Scientist: The target is Doc, the bacterial death on curing toxin: MIVRIAAKAERDLEAIGDRIAVDNPARALGFVSELRDKCFGLADFPERFPLVPRYEAHGVRHRVHGSYLIFYRVQPEIVFHVLHGATDYADVRFAS

The starting minibinder is: SEEFKRLAREAIKVLEEVEKNPHFRKKVKLMIIQLEEMLTEKDKEIISEHIEFVINLAEEGIKEAKKLGDKKTTKLFKKVLKIAKKMQKILNQ

A model of the two together, with the target as the first chain:
Amino acid sequence: MIVRIAAKAERDLEAIGDRIAVDNPARALGFVSELRDKCFGLADFPERFPLVPRYEAHGVRHRVHGSYLIFYRVQPEIVFHVLHGATDYADVRFAS
Amino acid sequence: SEEFKRLAREAIKVLEEVEKNPHFRKKVKLMIIQLEEMLTEKDKEIISEHIEFVINLAEEGIKEAKKLGDKKTTKLFKKVLKIAKKMQKILNQ
């Protein structure tokens, strides 16, 4: 199974890297690389991680890494957002 | 281990008290989900992801609760943080 990272999620990853790079440029590259690895690792066990509360009917799931949430769905398998865990995701659109 | 699972259940109970505060409800629901996943998960790397998320959000919850002057919630998040760090230590033995 192939995991696609949507344009919104690519922008999220770039923003995360830029934010970390203000304080620690070397860590920014490593952390974004870790996030990408976790995104592609979803191909192995796509239904392993829990559904997002209030979005269960949409099939939206999440995997955590650090303080961040990787939002994805299985059919088609796509990562459509990567957000800090403190973000109010009620206002976030989960469309591809 | 039984100690690990006992600590996870204890942390969930503390977080359920925080969940009564609507300002923290969404953060706490996410943390509880991670703790519940640990009870049945076997892969140590995935368990470590769950623990790290809980630790990080507890630290942020402490900062936010202090900023609001909410001493009760501050104390509850500090308790969750201590429990999660114990769980992390057990996982890494």
């Amino acid at each position: 199974m192939i995991v696609r990272i949507a344009a919104k999620a690519e922008r999220d990853l770039e923003a995360i890297g830029d934010r970390i790079a203000v304080d620690n440029p070397a860590r920014a590259l490593g952390f974004v690389s870790e996030l990408r690895d976790k995104c592609f690792g979803l191909a192995d066990f796509p239904e392993r991680f829990p559904l997002v509360p209030r979005y269960e009917a949409h099939g939206v799931r999440h995997r955590v890494h650090g303080s961040y949430l990787i939002f994805y769905r299985v059919q088609p398998e796509i990562v459509f957002h990567v957000l800090h865990g403190a973000t109010d995701y009620a206002d976030v659109r989960f469309a591809s | 281990s039984e100690e690990f699972k006992r600590l996870a259940r204890e942390a969930i109970k503390v977080l359920e008290e925080v969940e009564k505060n609507p300002h923290f409800r969404k953060k706490v629901k996410l943390m509880i989900i991670q703790l519940e996943e640990m009870l049945t998960e076997k892969d140590k790397e995935i368990i470590s992801e769950h623990i790290e998320f809980v630790i990080n959000l507890a630290e942020e919850g402490i900062k936010e609760a202090k900023k609001l002057g909410d001493k009760k919630t501050t104390k509850l998040f500090k308790k969750v943080l201590k429990i999660a760090k114990k769980m992390q230590k057990i996982l890494n033995q």

How does it sit?

Colleague: All structures and outcomes here are a model's predictions, presumably reasonable but not measured. On binder helix 2, L30 meets target Y89, and I33 meets target P50 and P53. On helix 3, binder F53 lies against target V64, S67, L69 and G85. Acidic binder residues pair with target K38, R48 and R63.

Scientist: The first step changes E to G at position 49 and F to P at position 53, both in helix 3. Binder E49 forms salt bridges with target K38 and R63, and F53 covers that V64 patch. Does the variant lose predicted affinity?

Colleague: Yes, a great deal, and no reliable pose emerges. Glycine and proline both tend to destabilize helices, so the fold may suffer along with the contacts.

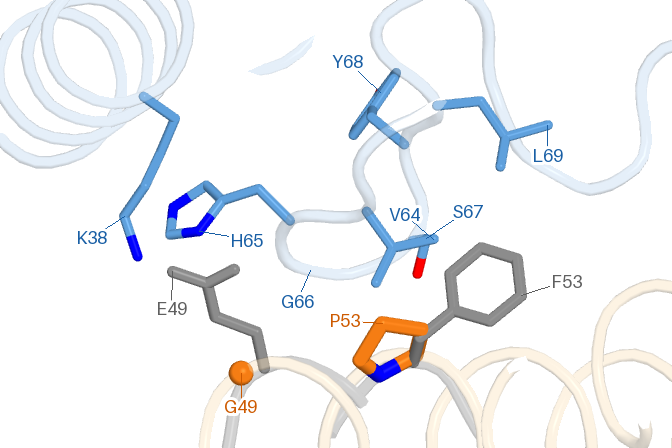
Binder E to G at 49 and F to P at 53, overlaid on the earlier pose, with old side chains gray, new ones orange, and target residues including K38, V64 and L69 blue. Throughout, dashed lines are the polar contacts of just the one model drawn; the discussion ignores those that don't recur across predictions.

Scientist: Next come I to H at position 33 and F to T at position 53, replacing the residues on the target's prolines and V64 patch. Is the modelled hold reduced?

Colleague: Yes, sharply, and the binder cannot be placed with confidence. Both substitutions make hydrophobic contacts more polar, and either could be responsible.

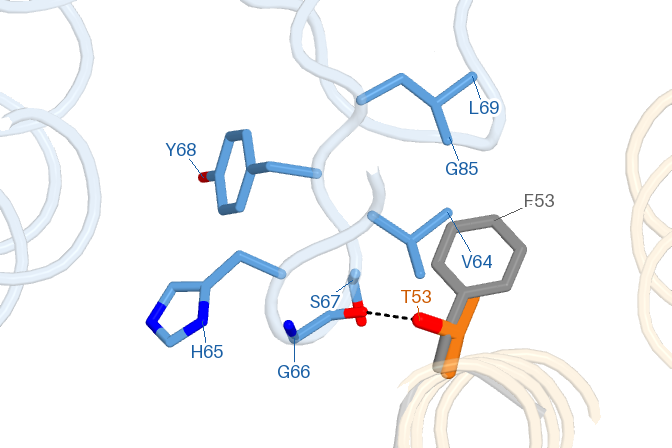
Binder F to T at 53, with target V64, S67, L69 and G85.

Scientist: Take Q to E at position 34 with F to N at position 53. Binder Q34, in helix 2, hydrogen-bonds to target H62 and shares target V64 with F53. Tell me whether predicted affinity rises or falls.

Colleague: It falls steeply, leaving the pose uncertain. Asparagine probably cannot replace the ring's packing, though the new charge at 34 may also contribute.

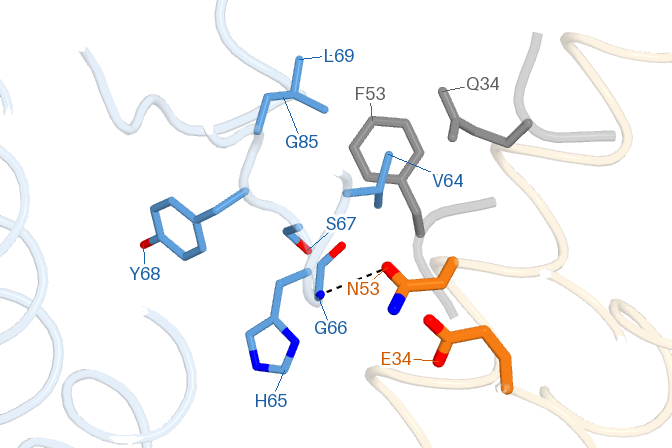
Binder Q to E at 34 and F to N at 53, with target V64, S67 and L69.

Scientist: In the binder's loop, E41 forms a salt bridge with target R48, which D43 only grazes. Is E to R at position 41 with D to G at position 43 an improvement?

Colleague: No, it is predicted to be far worse, with no dependable pose. Removing both acids and putting an arginine near target R48 plausibly turns attraction into repulsion.

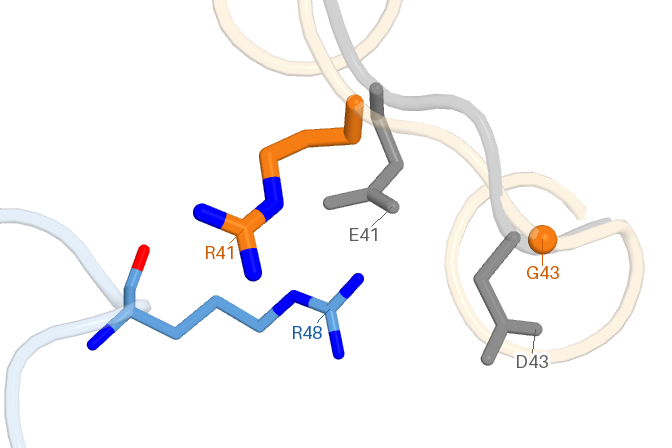
Binder E to R at 41 and D to G at 43, overlaid on the earlier pose, with target R48.

Scientist: Binder E37, in helix 2, rests on target P50. Will E to D at position 37 let the binder engage more strongly?

Colleague: Yes, in the prediction, and this becomes the parent sequence for further substitutions. D37 still rests on target P50. The shorter acid may fit more comfortably, but the contacts do not explain the gain.

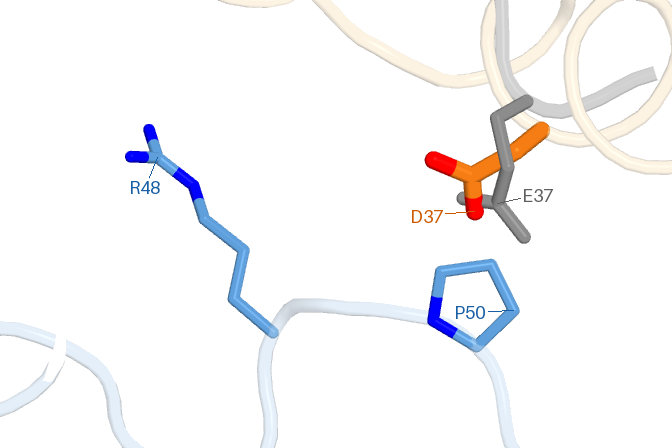
Binder E to D at 37, with target R48 and P50.

Scientist: Would E to H at position 41 with F to D at position 53 be worth keeping? The old residues meet target R48 and the V64 patch, respectively.

Colleague: No, computed binding declines greatly, and no clear pose remains. Burying aspartate against hydrophobic residues is probably costly, as may be losing the loop's acid.

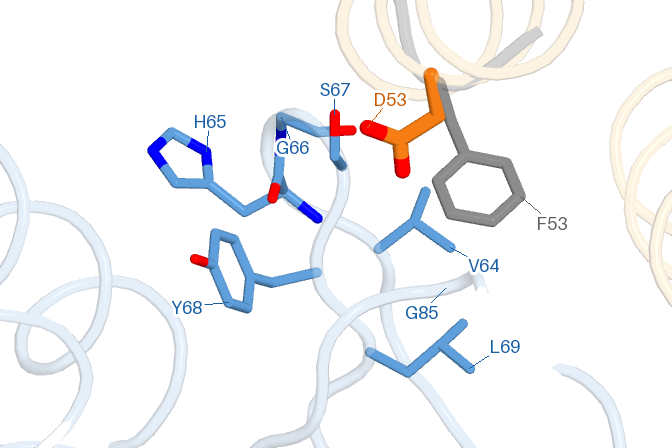
Binder F to D at 53, overlaid on the earlier pose, with target V64, S67 and L69.

Scientist: Does E to Y at position 41 alone, replacing that partner of target R48, lose affinity?

Colleague: Yes, the predicted loss is large, and the binder's placement is unreliable. Arginine, histidine and tyrosine all lack glutamate's negative charge, and this single substitution suggests the acid matters in this parent sequence.

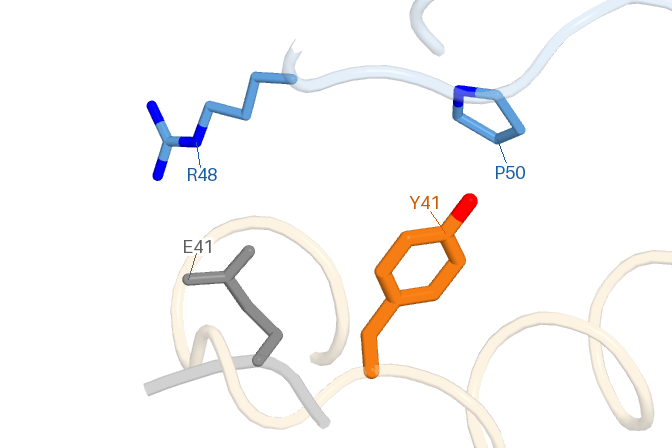
Binder E to Y at 41, with target R48 and P50.

Scientist: Binder L30, in helix 2, leans on target Y89. Does L to F at position 30 reduce the hold?

Colleague: No, the modelled hold becomes firmer, and F30 joins D37 in the parent sequence. The ring reaches target V52, P53, H62, L69 and F71 as well as Y89, apparently filling a largely hydrophobic hollow better than leucine. Binder N56 also gains packing on target S67, and binder L57 on target G85.

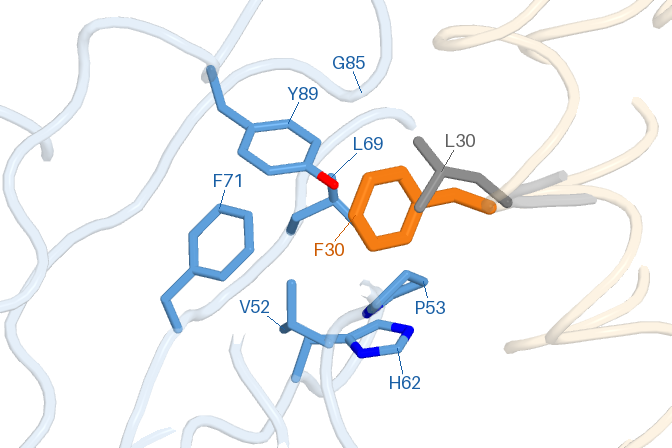
Binder L to F at 30, with target V52, P53, H62, L69, F71 and Y89.

Scientist: Tell me whether F to V at position 53 gains or loses affinity. The ring there covers target V64, S67, L69 and G85.

Colleague: It loses heavily in the prediction, with no convincing pose. Hydrophobicity alone seems insufficient: like the other replacements here, valine lacks phenylalanine's reach and broad face.

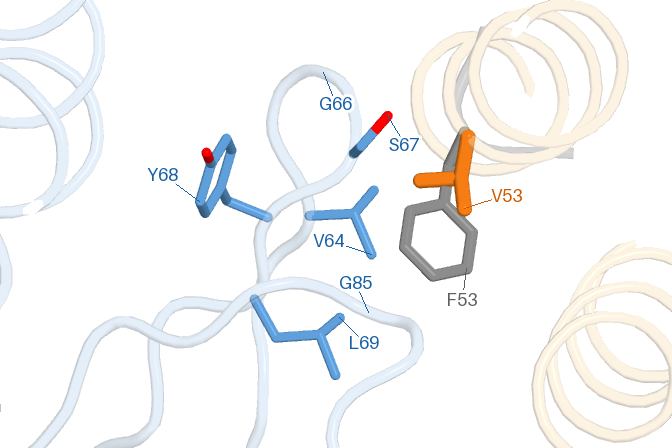
Binder F to V at 53, with target V64, S67, L69 and G85.

Scientist: Binder K29, in helix 2, touches target P53. Is K to P at position 29 an improvement over the parent sequence?

Colleague: Yes, a predicted improvement, and it is carried forward. P29 only brushes target Y89. Binder K26 gains packing on target D88 and escapes the like charge of target R54, while binder N56 gains target G66 and binder F30 loses target V52 and P53. Proline may shift this early part of the helix favorably.

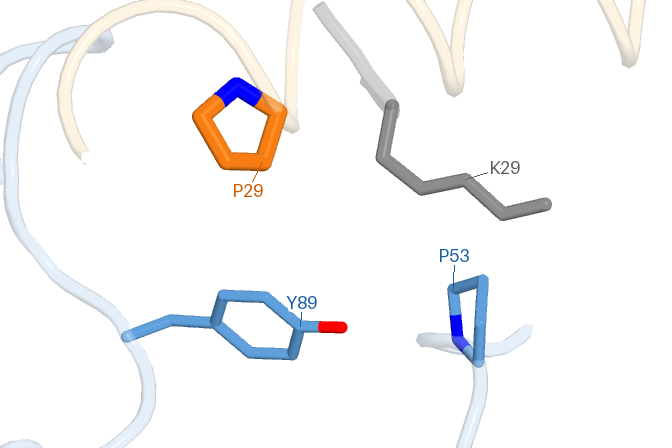
Binder K to P at 29, with target P53 and Y89.

Scientist: Binder F30 now contacts target H62, L69, F71 and Y89. Will F to R at position 30 make it engage more strongly?

Colleague: No, the expected engagement is much weaker. R30 touches target G85 and Y89 but loses the rest, probably because a charged side chain suits the hollow poorly.

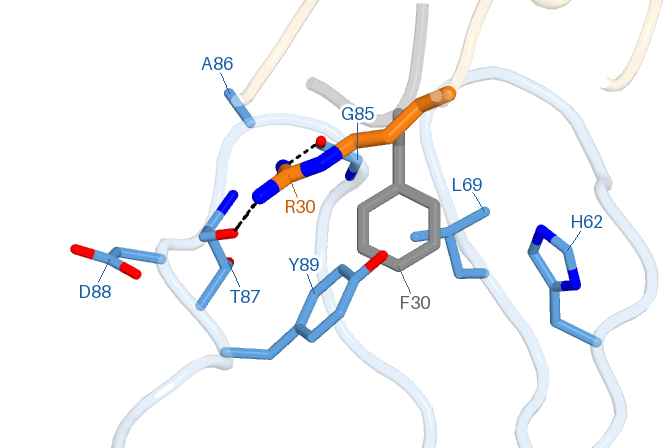
Binder F to R at 30, with target H62, L69, G85 and Y89.

Scientist: Binder L57, in helix 3, sits against target S67 and G85. Would L to S at position 57 be worth adopting?

Colleague: No, predicted binding declines sharply. S57 hardly reaches target S67, and binder F53 loses target G85. New contacts from binder F30 to target P53, and binder I33 to target P50 and H62, do not compensate. Serine is likely too small and polar to support this edge.

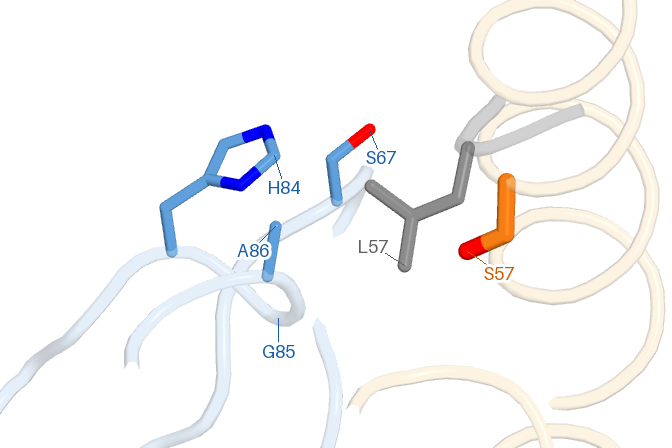
Binder L to S at 57, with target S67, H84, G85 and A86.

Scientist: This step combines H to Q at position 50 and E to Q at position 52, in helix 3. The old residues just skim target V64 and G66, respectively. Is affinity lost?

Colleague: No, predicted affinity rises, and both enter the parent sequence. Q50 lightly touches target P50 and V64, and Q52 still skims target G66. Binder I33 gains target Y89, while binder F30 loses target H62. These small shifts offer no clear explanation, and neither substitution can be credited alone.

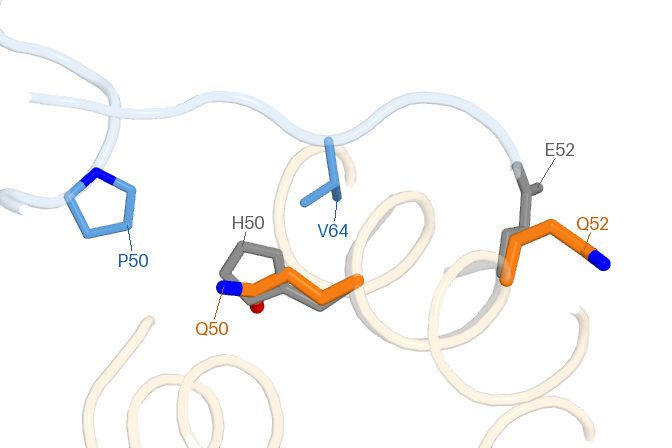
Binder H to Q at 50 and E to Q at 52, with target P50 and V64.

Scientist: Binder K26, in helix 2, lies against target D88 and forms a salt bridge with it. Does K to S at position 26 loosen the hold?

Colleague: No, the computed hold is about the same, and the parent sequence keeps lysine. S26 touches target D88 without the salt bridge, suggesting that this charge pair adds little.

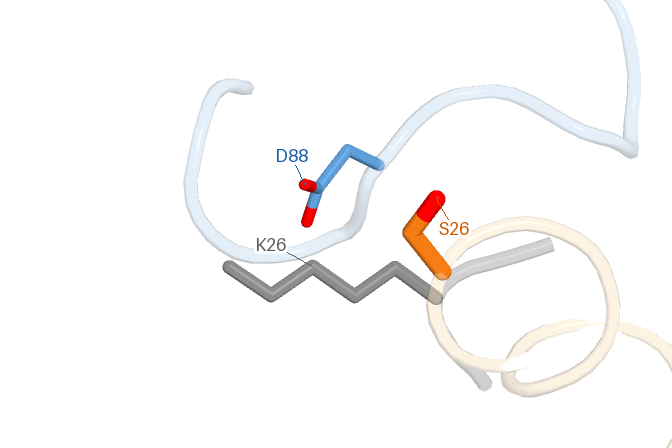
Binder K to S at 26, with target D88.

Scientist: In this parent sequence, binder F30 meets target V52, L69, F71, Y89 and V92. Tell me whether F to M at position 30 gains or loses affinity.

Colleague: It loses predicted affinity. M30 retains only target L69 and Y89. Like leucine, methionine is hydrophobic but seems to fill the hollow less fully than the ring.

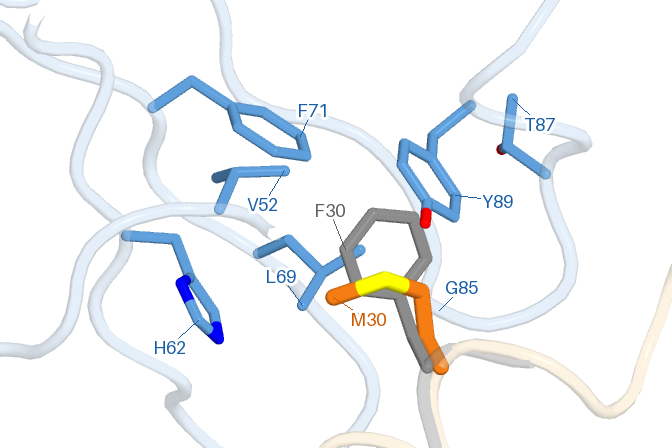
Binder F to M at 30, with target V52, L69, F71 and Y89.

Scientist: Is L to M at position 57, where leucine contacts target S67 and G85, an improvement?

Colleague: No, it is predicted to be on par, so leucine stays. M57 keeps those contacts and adds target H84 and A86. Given the serine result, a sizeable hydrophobic side chain seems to matter more than extra reach.

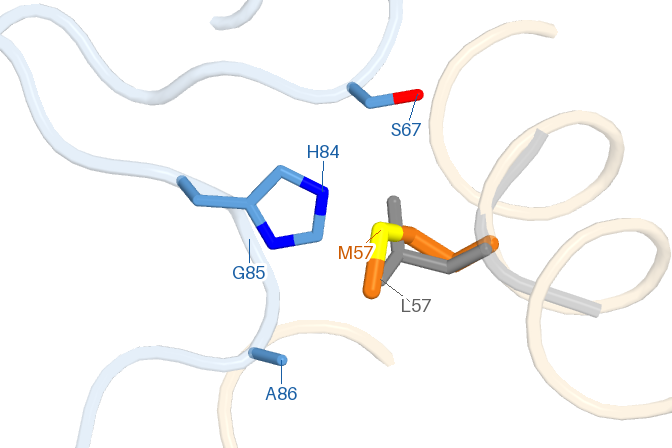
Binder L to M at 57, with target S67, H84, G85 and A86.

Scientist: Which design is best overall?

Colleague: The one carrying P29, F30, D37, Q50 and Q52, predicted to be far better than the start: SEEFKRLAREAIKVLEEVEKNPHFRKKVPFMIIQLEDMLTEKDKEIISEQIQFVINLAEEGIKEAKKLGDKKTTKLFKKVLKIAKKMQKILNQ

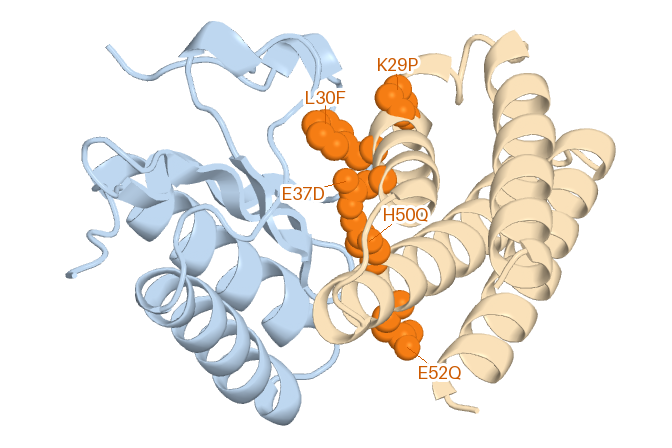
The final complex, with the target pale blue, the binder pale orange and side chains that differ from the start as orange spheres.

Scientist: What does this target want from a binder?

Colleague: The predictions favor two aromatic anchors: binder F30 in the hollow around target L69, F71 and Y89, and binder F53 across target V64, S67, L69 and G85, supported by leucine or methionine at binder position 57. They also favor binder P29, D37 and the Q50 and Q52 pair, for less certain reasons.

Around that core, binder Q34 hydrogen-bonds to target H62, and binder E60 to target S67 and H84. Acids suit the target's basic edge: binder E49 pairs with target K38 and R63, and in the final design binder D43 and E45 take over from E41 in pairing with target R48.

The predictions argue against smaller or polar residues at binder position 53, replacing the ring at 30, especially with arginine, shrinking 57 to serine, and stripping negative charge from the loop around 41.